# Reshaping a minibinder against an HNH endonuclease

The binder, a helical protein of 73 residues, covered a mixed surface on an HNH endonuclease: a helical patch with exposed nonpolar side chains, and beside it strands and loops rich in histidine and arginine. All structures and binding effects described here were predicted by computation, and none was measured at the bench.

Target sequence: MKMSKKRQEIWNKSGGKCWYCGCVLPEKGWHADHFEPVYRTTELVPVEQRKNPHMRKFRHDGGFEKPERDNQENLVPSCAPCNLFKATFPIEVFRKEIAQQIERARRSSVNFRTAERFGMIEVIDRPVLFWFEKQFQSKEVA

Starting binder sequence: MTEEEFLAQLSPKEASAVRFVLENLDPEDREGFSELIEEIPDEYKSVIHRLVNKPGYTEEDFYVHFINALGNR

Here is the predicted structure of the unmutated complex.
């Protein structure tokens, strides 16, 4: 599939890097992520349209809570993992969630804890900085 | 992997939550879900685990997360 002009413009904002983690984006499978979330809205499916009238059913109604945010300036290139993780999070919520990832890994993985105990992993305690933020900070080298 | 194979890798609670999403996605978004579990299945499992087991979990919020993630394709 050919990349549209609008999609190419989004890609070019980072030169083919994920806006958040900085990974090299694949030509296929990257996402045009709304940096400020639009919050796609839902509605209950009317009872007469349901396969099972006794079960609640939702659908996306085509709308947004913040439709003013659905614009080219608010679209940034993202890898599928970051897009999936962030989804509806404002950027500071996303940052906070990322900051939790080491503890989540320790809690959920014996392999991680074992490797850490044997010194094969050293956790670096540093603030979460996204790729786009590093582009501005790198200009203030002492 | 198939949707059924993916669901078999989840806890019962997680699988139930994902079935709710799948039953409520329109066909285009359901196709997108299937493509992404082929591409990044472990990321999907991780996000599902986190959202489903979070205090304050609701099926609607879970669904909204996915329609927003899938809609950005």
């Amino acid at each position: 599939m050919k990349m549209s002009k609008k999609r190419q413009e989004i890609w070019n904002k980072s030169g083919g890097k994920c806006w958040y983690c900085g990974c090299v984006l694949p030509e296929k499978g990257w996402h045009a992520d709304h940096f400020e979330p639009v919050y796609r809205t839902t509605e209950l499916v009317p009872v007469e349209q349901r396969k099972n009238p006794h079960m609640r059913k939702f659908r996306h109604d085509g709308g947004f809570e913040k439709p003013e945010r659905d614009n080219q300036e608010n679209l940034v290139p993202s890898c599928a993992p970051c897009n999936l993780f962030k989804a509806t999070f404002p950027i500071e919520v996303f940052r906070k969630e990322i900051a939790q990832q080491i503890e989540r890994a320790r809690r959920s993985s014996v392999n991680f804890r074992t490797a850490e105990r044997f010194g094969m992993i050293e956790v670096i305690d540093r603030p979460v900085l996204f790729w786009f933020e590093k582009q501005f900070q790198s200009k203030e080298v002492a | 992997m198939t949707e059924e194979e993916f669901l078999a890798q989840l806890s019962p609670k997680e699988a139930s939550a994902v079935r709710f999403v799948l039953e409520n996605l329109d066909p285009e978004d359901r196709e997108g879900f299937s493509e992404l579990i082929e591409e990044i299945p472990d990321e999907y499992k991780s996000v599902i685990h986190r959202l489903v087991n979070k205090p304050g979990y609701t099926e609607e919020d879970f669904y909204v997360h996915f329609i927003n993630a899938l809609g950005n394709r």

At the start, binder helix 4 and the loop before it lay over the target's A80, P81, L84 and F85, while helix 2 met the target's K57 and F58. Helix 5 ran from target F58 past T42 and R40 to L84, and the binder's tail hydrogen-bonded around the target's D33 and N83. Each mutant was built on, and compared with, the best design so far, called the template.

## I67M

The I67M mutant was predicted to bind more tightly and became the template. In helix 5, isoleucine had packed against the target's R40 and H60; methionine kept both and also reached T42. Its longer, unbranched chain probably suited this spread-out site. Elsewhere, contacts shifted in both directions, with a new salt bridge from binder D26 to target R56 among the gains.

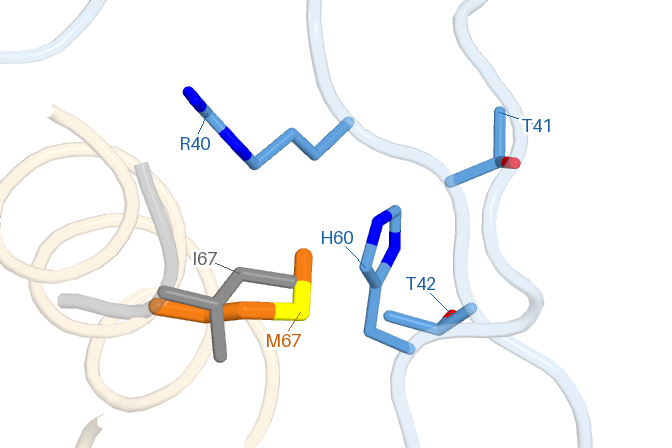
I67M beside target R40, T41, T42 and H60, with the old side chain in gray, the new one in orange and target residues in blue. Each close-up shows one of several predicted models, with close polar atoms joined by dashes; the description keeps to bonds found in a majority of the models.

## F20R and E39T

With F20R and E39T together, predicted affinity fell sharply, and both were dropped. F20, in helix 2, had packed on the target's F58, whereas arginine lay against M55, and nearby bonds to the target's R56 and K57 disappeared. Position 39, in helix 3, made no lasting target contact as either residue. Losing the aromatic pairing was the likelier cause, although neither replacement was tested alone.

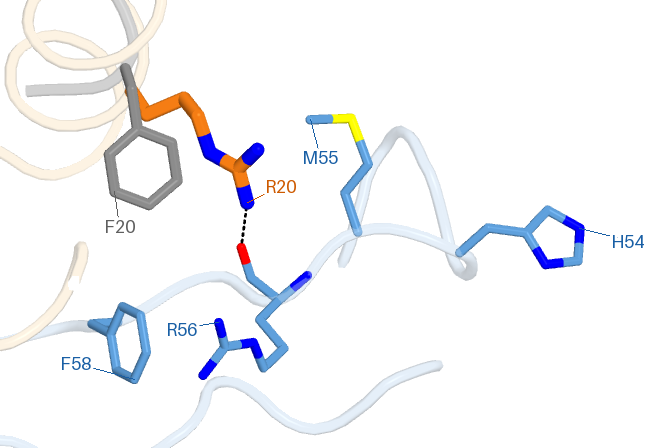
F20R with target H54, M55, R56 and F58.

## Y44L

Replacing Y44 with leucine raised predicted affinity, and this mutant became the template. Both side chains packed from helix 4 onto the target's L84, and the bonds to target R56 and K57 that had arrived with I67M were lost. The contacts therefore did not explain the gain, though a smaller side chain may have fitted more easily against L84.

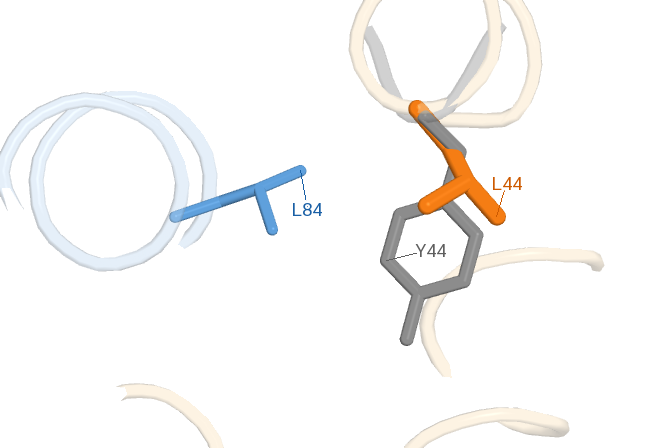
Y44L with target L84.

## H65V

H65V ranked far worse than the template and was discarded. The histidine, in helix 5, had hydrogen-bonded to the backbone of target L84 and packed on A87. Valine, with no polar side-chain atoms, could not make that bond and only grazed A87. Binder backbone bonds to the target's R40, H31 and R7 also went, suggesting that H65 helped seat the whole C-terminal end.

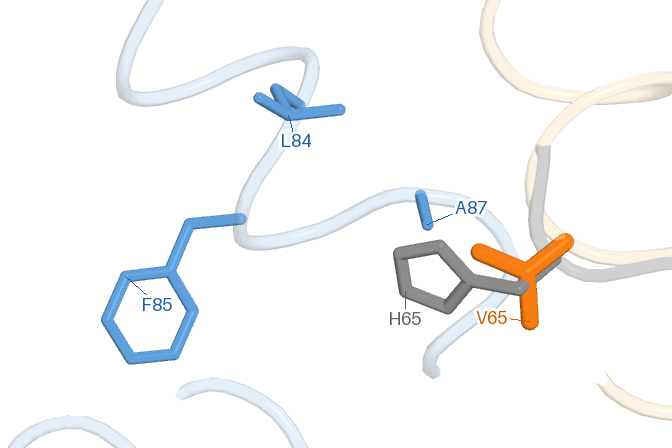
H65V with target L84, F85 and A87.

## L36E

Predicted affinity was lower with L36E, so leucine stayed. From helix 3 it had packed on the target's L84, while glutamate gave up that contact and merely brushed H31 and A80. A carboxylate probably paid a price for shedding water beside this nonpolar patch without finding a firm partner.

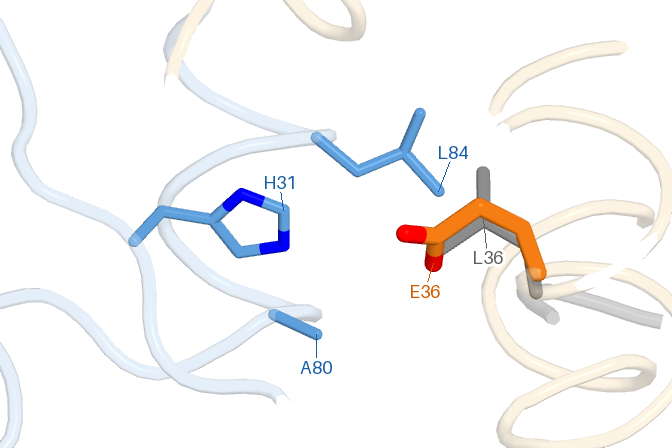
L36E with target H31, A80 and L84.

## I40L

The I40L mutant ranked worse and was set aside. In the loop before helix 4, either isomer packed on the target's A80 and P81, but binder A69 lost its contact with target A87. Moving the side-chain branch may have spoiled a close fit.

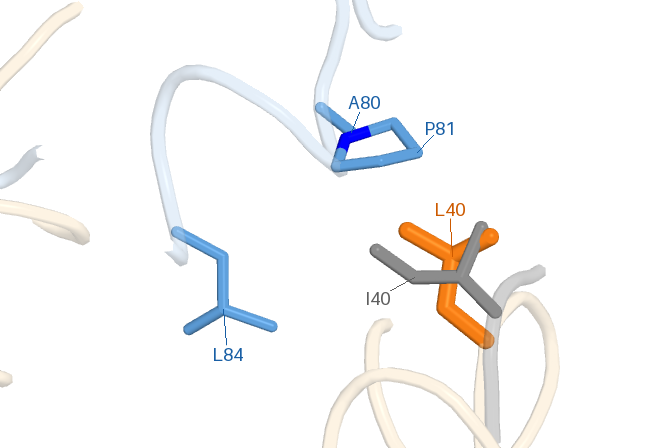
I40L with target A80, P81 and L84.

## I40V

I40V was predicted to bind more weakly, and the template kept isoleucine. Valine still touched the target's A80 and P81, so the contacts offered no clear cause. Since leucine had the same size as isoleucine and valine the same branching, this spot seemed to need both features.

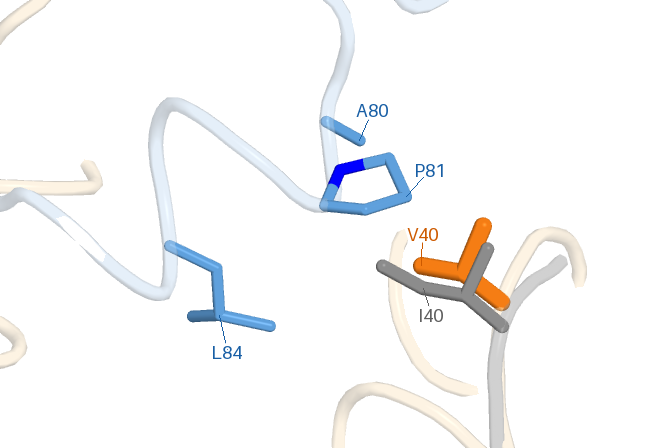
I40V with target A80, P81 and L84.

## M67Q

Predicted affinity fell with M67Q, which was not kept. Glutamine packed on the target's R40 and H60 but missed T42, as isoleucine had. Of the residues tried here, only methionine bridged the whole site, probably because it combined reach with a nonpolar tip.

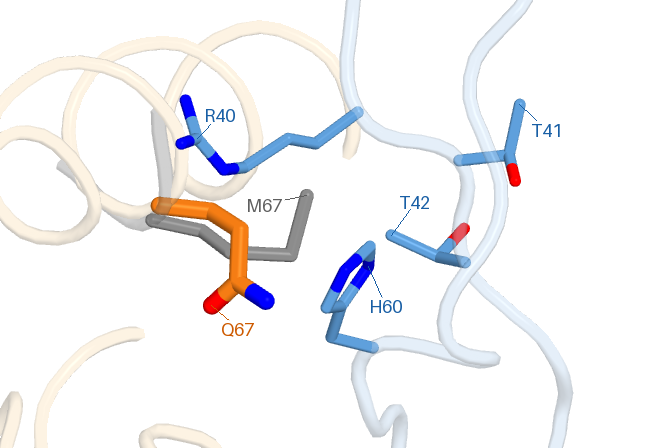
M67Q with target R40, T41, T42 and H60.

## L36W and N53S

The mutant carrying L36W and N53S ranked about level with the template, which stayed in place. Tryptophan preserved leucine's packing on target L84 and added both packing and a hydrogen bond with H31. Position 53, in helix 4, had no persistent target contact before or after. Around the target's R40, the binder gained a salt bridge from D29 but lost bonds from N68, G71 and N72, which may have offset the new contacts.

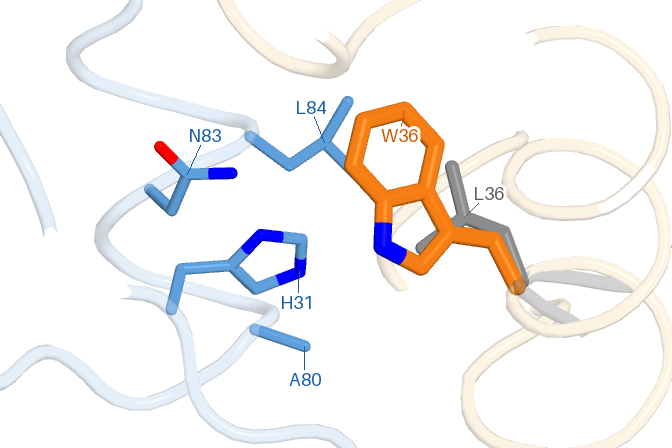
L36W with target H31, A80, N83 and L84.

## L36W and V64K

Combining L36W with V64K gave higher predicted affinity and a new template. The indole again spanned the target's H31 and L84 and hydrogen-bonded to H31. In helix 5, valine had scarcely reached target T42, whereas the longer lysine packed against it. Because L36W with N53S had been neutral, lysine may have mattered, but neither replacement was isolated and the gain belonged to the pair.

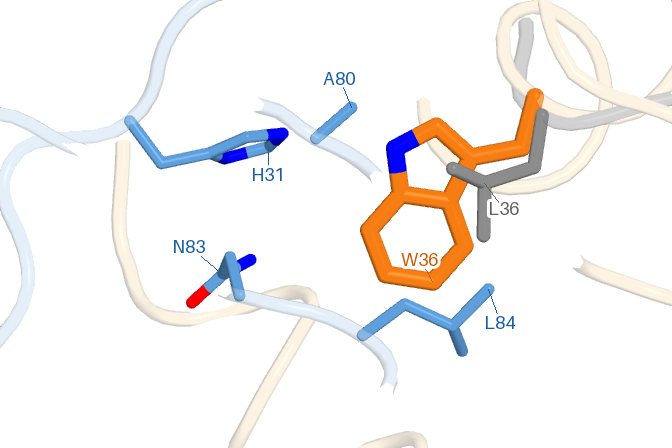
L36W with target H31, A80, N83 and L84.

## L44T

L44T left predicted affinity essentially unchanged, and leucine was retained. Threonine packed on the target's L84 as leucine had, presumably through its methyl group. The position evidently tolerated a shorter, partly polar side chain.

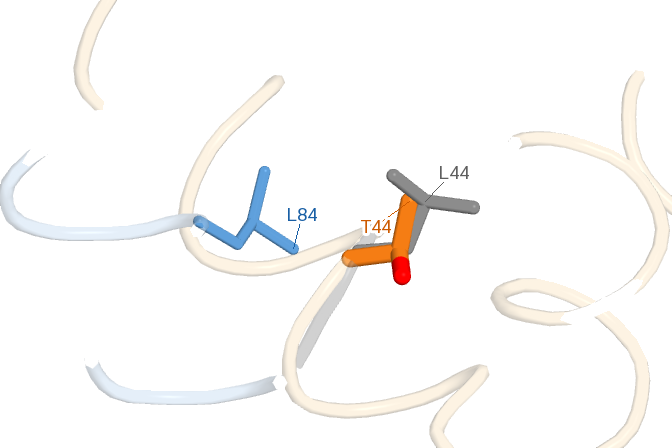
L44T with target L84.

## W36L and H65Y

Made together, W36L and H65Y ranked worse, and neither was carried forward. Leucine lost tryptophan's hold on target H31 and hardly met L84. Tyrosine kept histidine's contacts with the target's L84 backbone and A87 and added a hydrogen bond to the F85 backbone, while bonds around R40 rearranged. Removing the indole was a plausible cause, but a cost from the bulkier tyrosine could not be excluded.

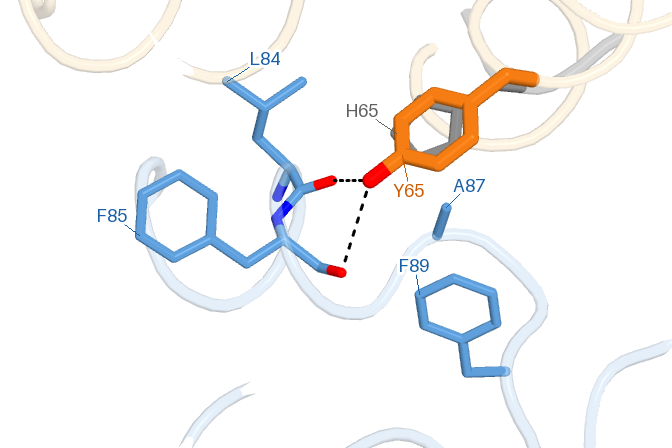
H65Y with target L84, F85, A87 and F89.

## D26W

The D26W mutant was predicted to bind about as tightly as the template and was not adopted. In the loop after helix 2, aspartate had made only glancing contact with target H60, and tryptophan packed against it. Binder Y63 also reached target T42, and binder N72 bonded to target H34, yet the extra contact brought no evident benefit.

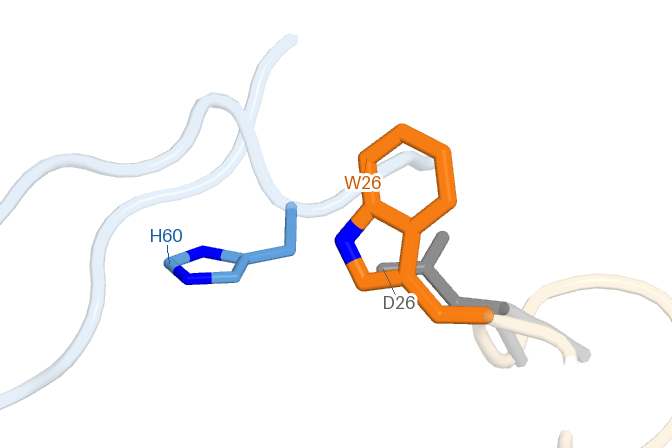
D26W with target H60.

## L44V

Predicted affinity held steady with L44V, so the template stood. Valine, too, packed on the target's L84. With leucine, threonine and valine performing alike, the earlier gain here probably came from removing tyrosine's bulky ring more than from any exact fit.

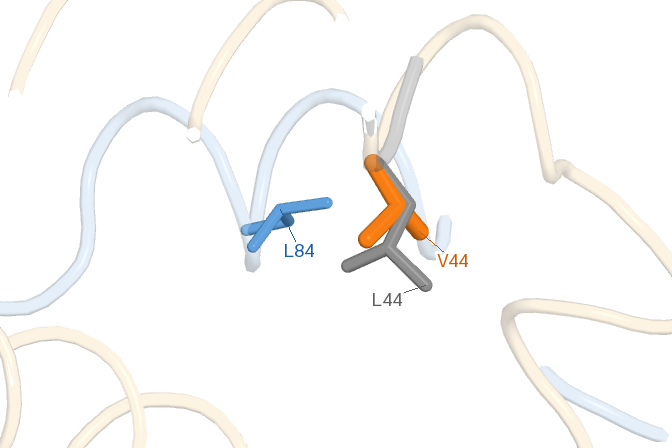
L44V with target L84.

## Y63F

Y63F ranked much the same as the template, which kept tyrosine. The helix 5 ring still packed on target F58 and, as phenylalanine, also touched T42. The hydroxyl had no hydrogen bond to the target in this template, which probably explained why it was dispensable.

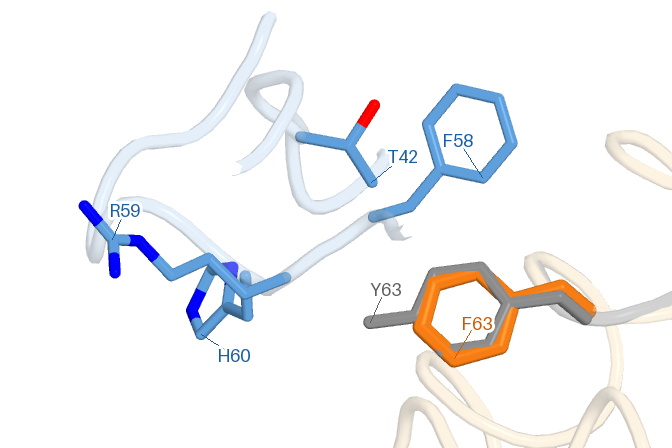
Y63F with target T42, F58, R59 and H60.

## R73E

Reversing the C-terminal residue's charge with R73E made no appreciable difference to predicted affinity, and arginine remained. Both residues hydrogen-bonded to the target's R7 through their backbone, so the side chain seemed to matter little.

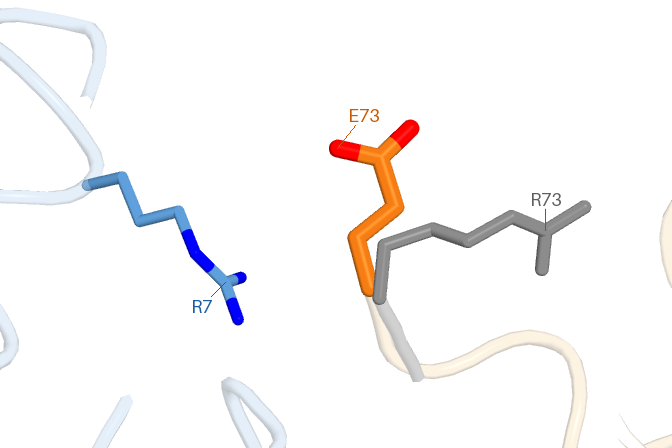
R73E with target R7.

## R50E

R50E ranked on a par with the template and was left out. From helix 4, arginine had packed on the target's F85 and R104 and formed a salt bridge with E97, despite the like charge of R104. Glutamate paired with R104 instead and let go of F85, which binder E43 and V47 picked up; contacts around target R40 also shifted. With both charges available on the target, one salt bridge apparently substituted for the other.

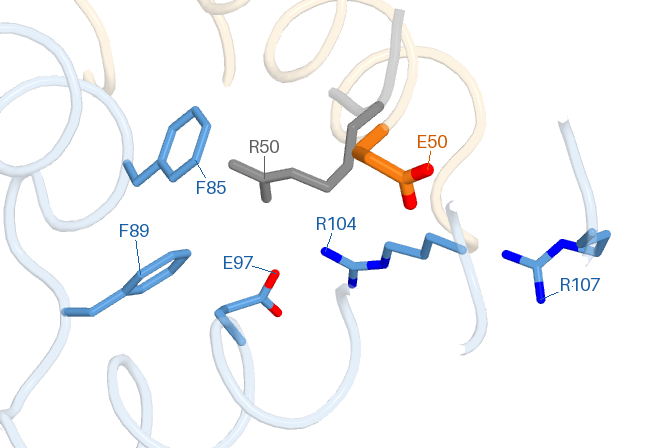
R50E with target F85, F89, E97, R104 and R107.

## E60L

Predicted affinity was about the same for E60L, so glutamate was kept. Either side chain packed from helix 5 on the target's F58, but in the mutant binder Y63 lost contact with that ring. Leucine may simply have traded one source of packing for another.

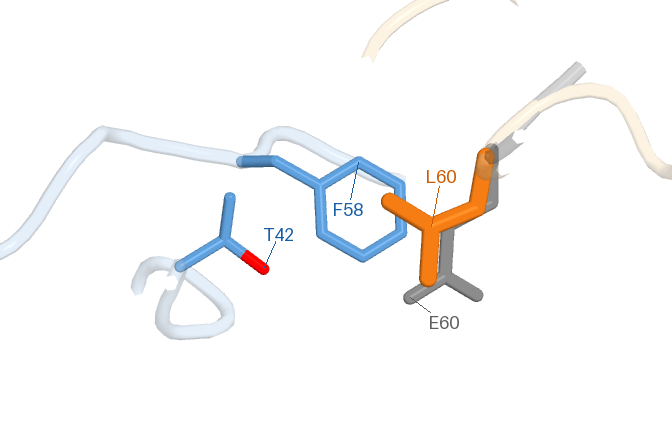
E60L with target T42 and F58.

## The resulting design

The best design was the L36W and V64K mutant, which also carried I67M and Y44L. It ranked far better than the starting binder, and its interface was predicted with confidence.

Final binder sequence: MTEEEFLAQLSPKEASAVRFVLENLDPEDREGFSEWIEEIPDELKSVIHRLVNKPGYTEEDFYKHFMNALGNR

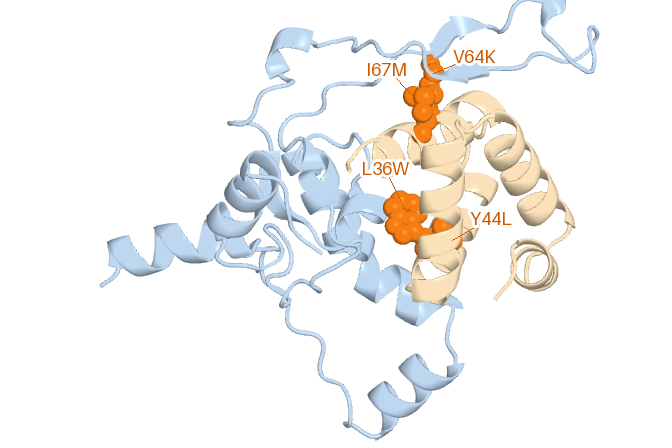
The whole final complex, with the target in pale blue, the binder in pale orange and side chains that differ from the start as orange spheres.

## What this target wants from a binder

The predictions favored well-fitted, mostly nonpolar side chains around the target's A80, P81 and L84. That meant isoleucine at binder position 40, where even leucine and valine ranked worse, and a small or medium residue at 44 in preference to tyrosine. At 36 they disfavored glutamate and favored tryptophan bridging target H31 and L84, when paired with lysine at 64 against target T42.

In helix 5, they favored methionine at 67, long enough to span the target's R40, T42 and H60, and histidine at 65 to hydrogen-bond to the target's L84 backbone. Valine at 65 was the single replacement most clearly to avoid. Keeping binder F20 against target F58 also looked prudent, though that evidence came from a double mutant.

Binder N68, A69, G71 and N72 supplied hydrogen bonds around the target's R40, D33 and N83, but were never varied. Positions 26, 50, 60, 63 and 73 tolerated the replacements tried, and adding bulk or reversing charge there did not by itself raise predicted affinity.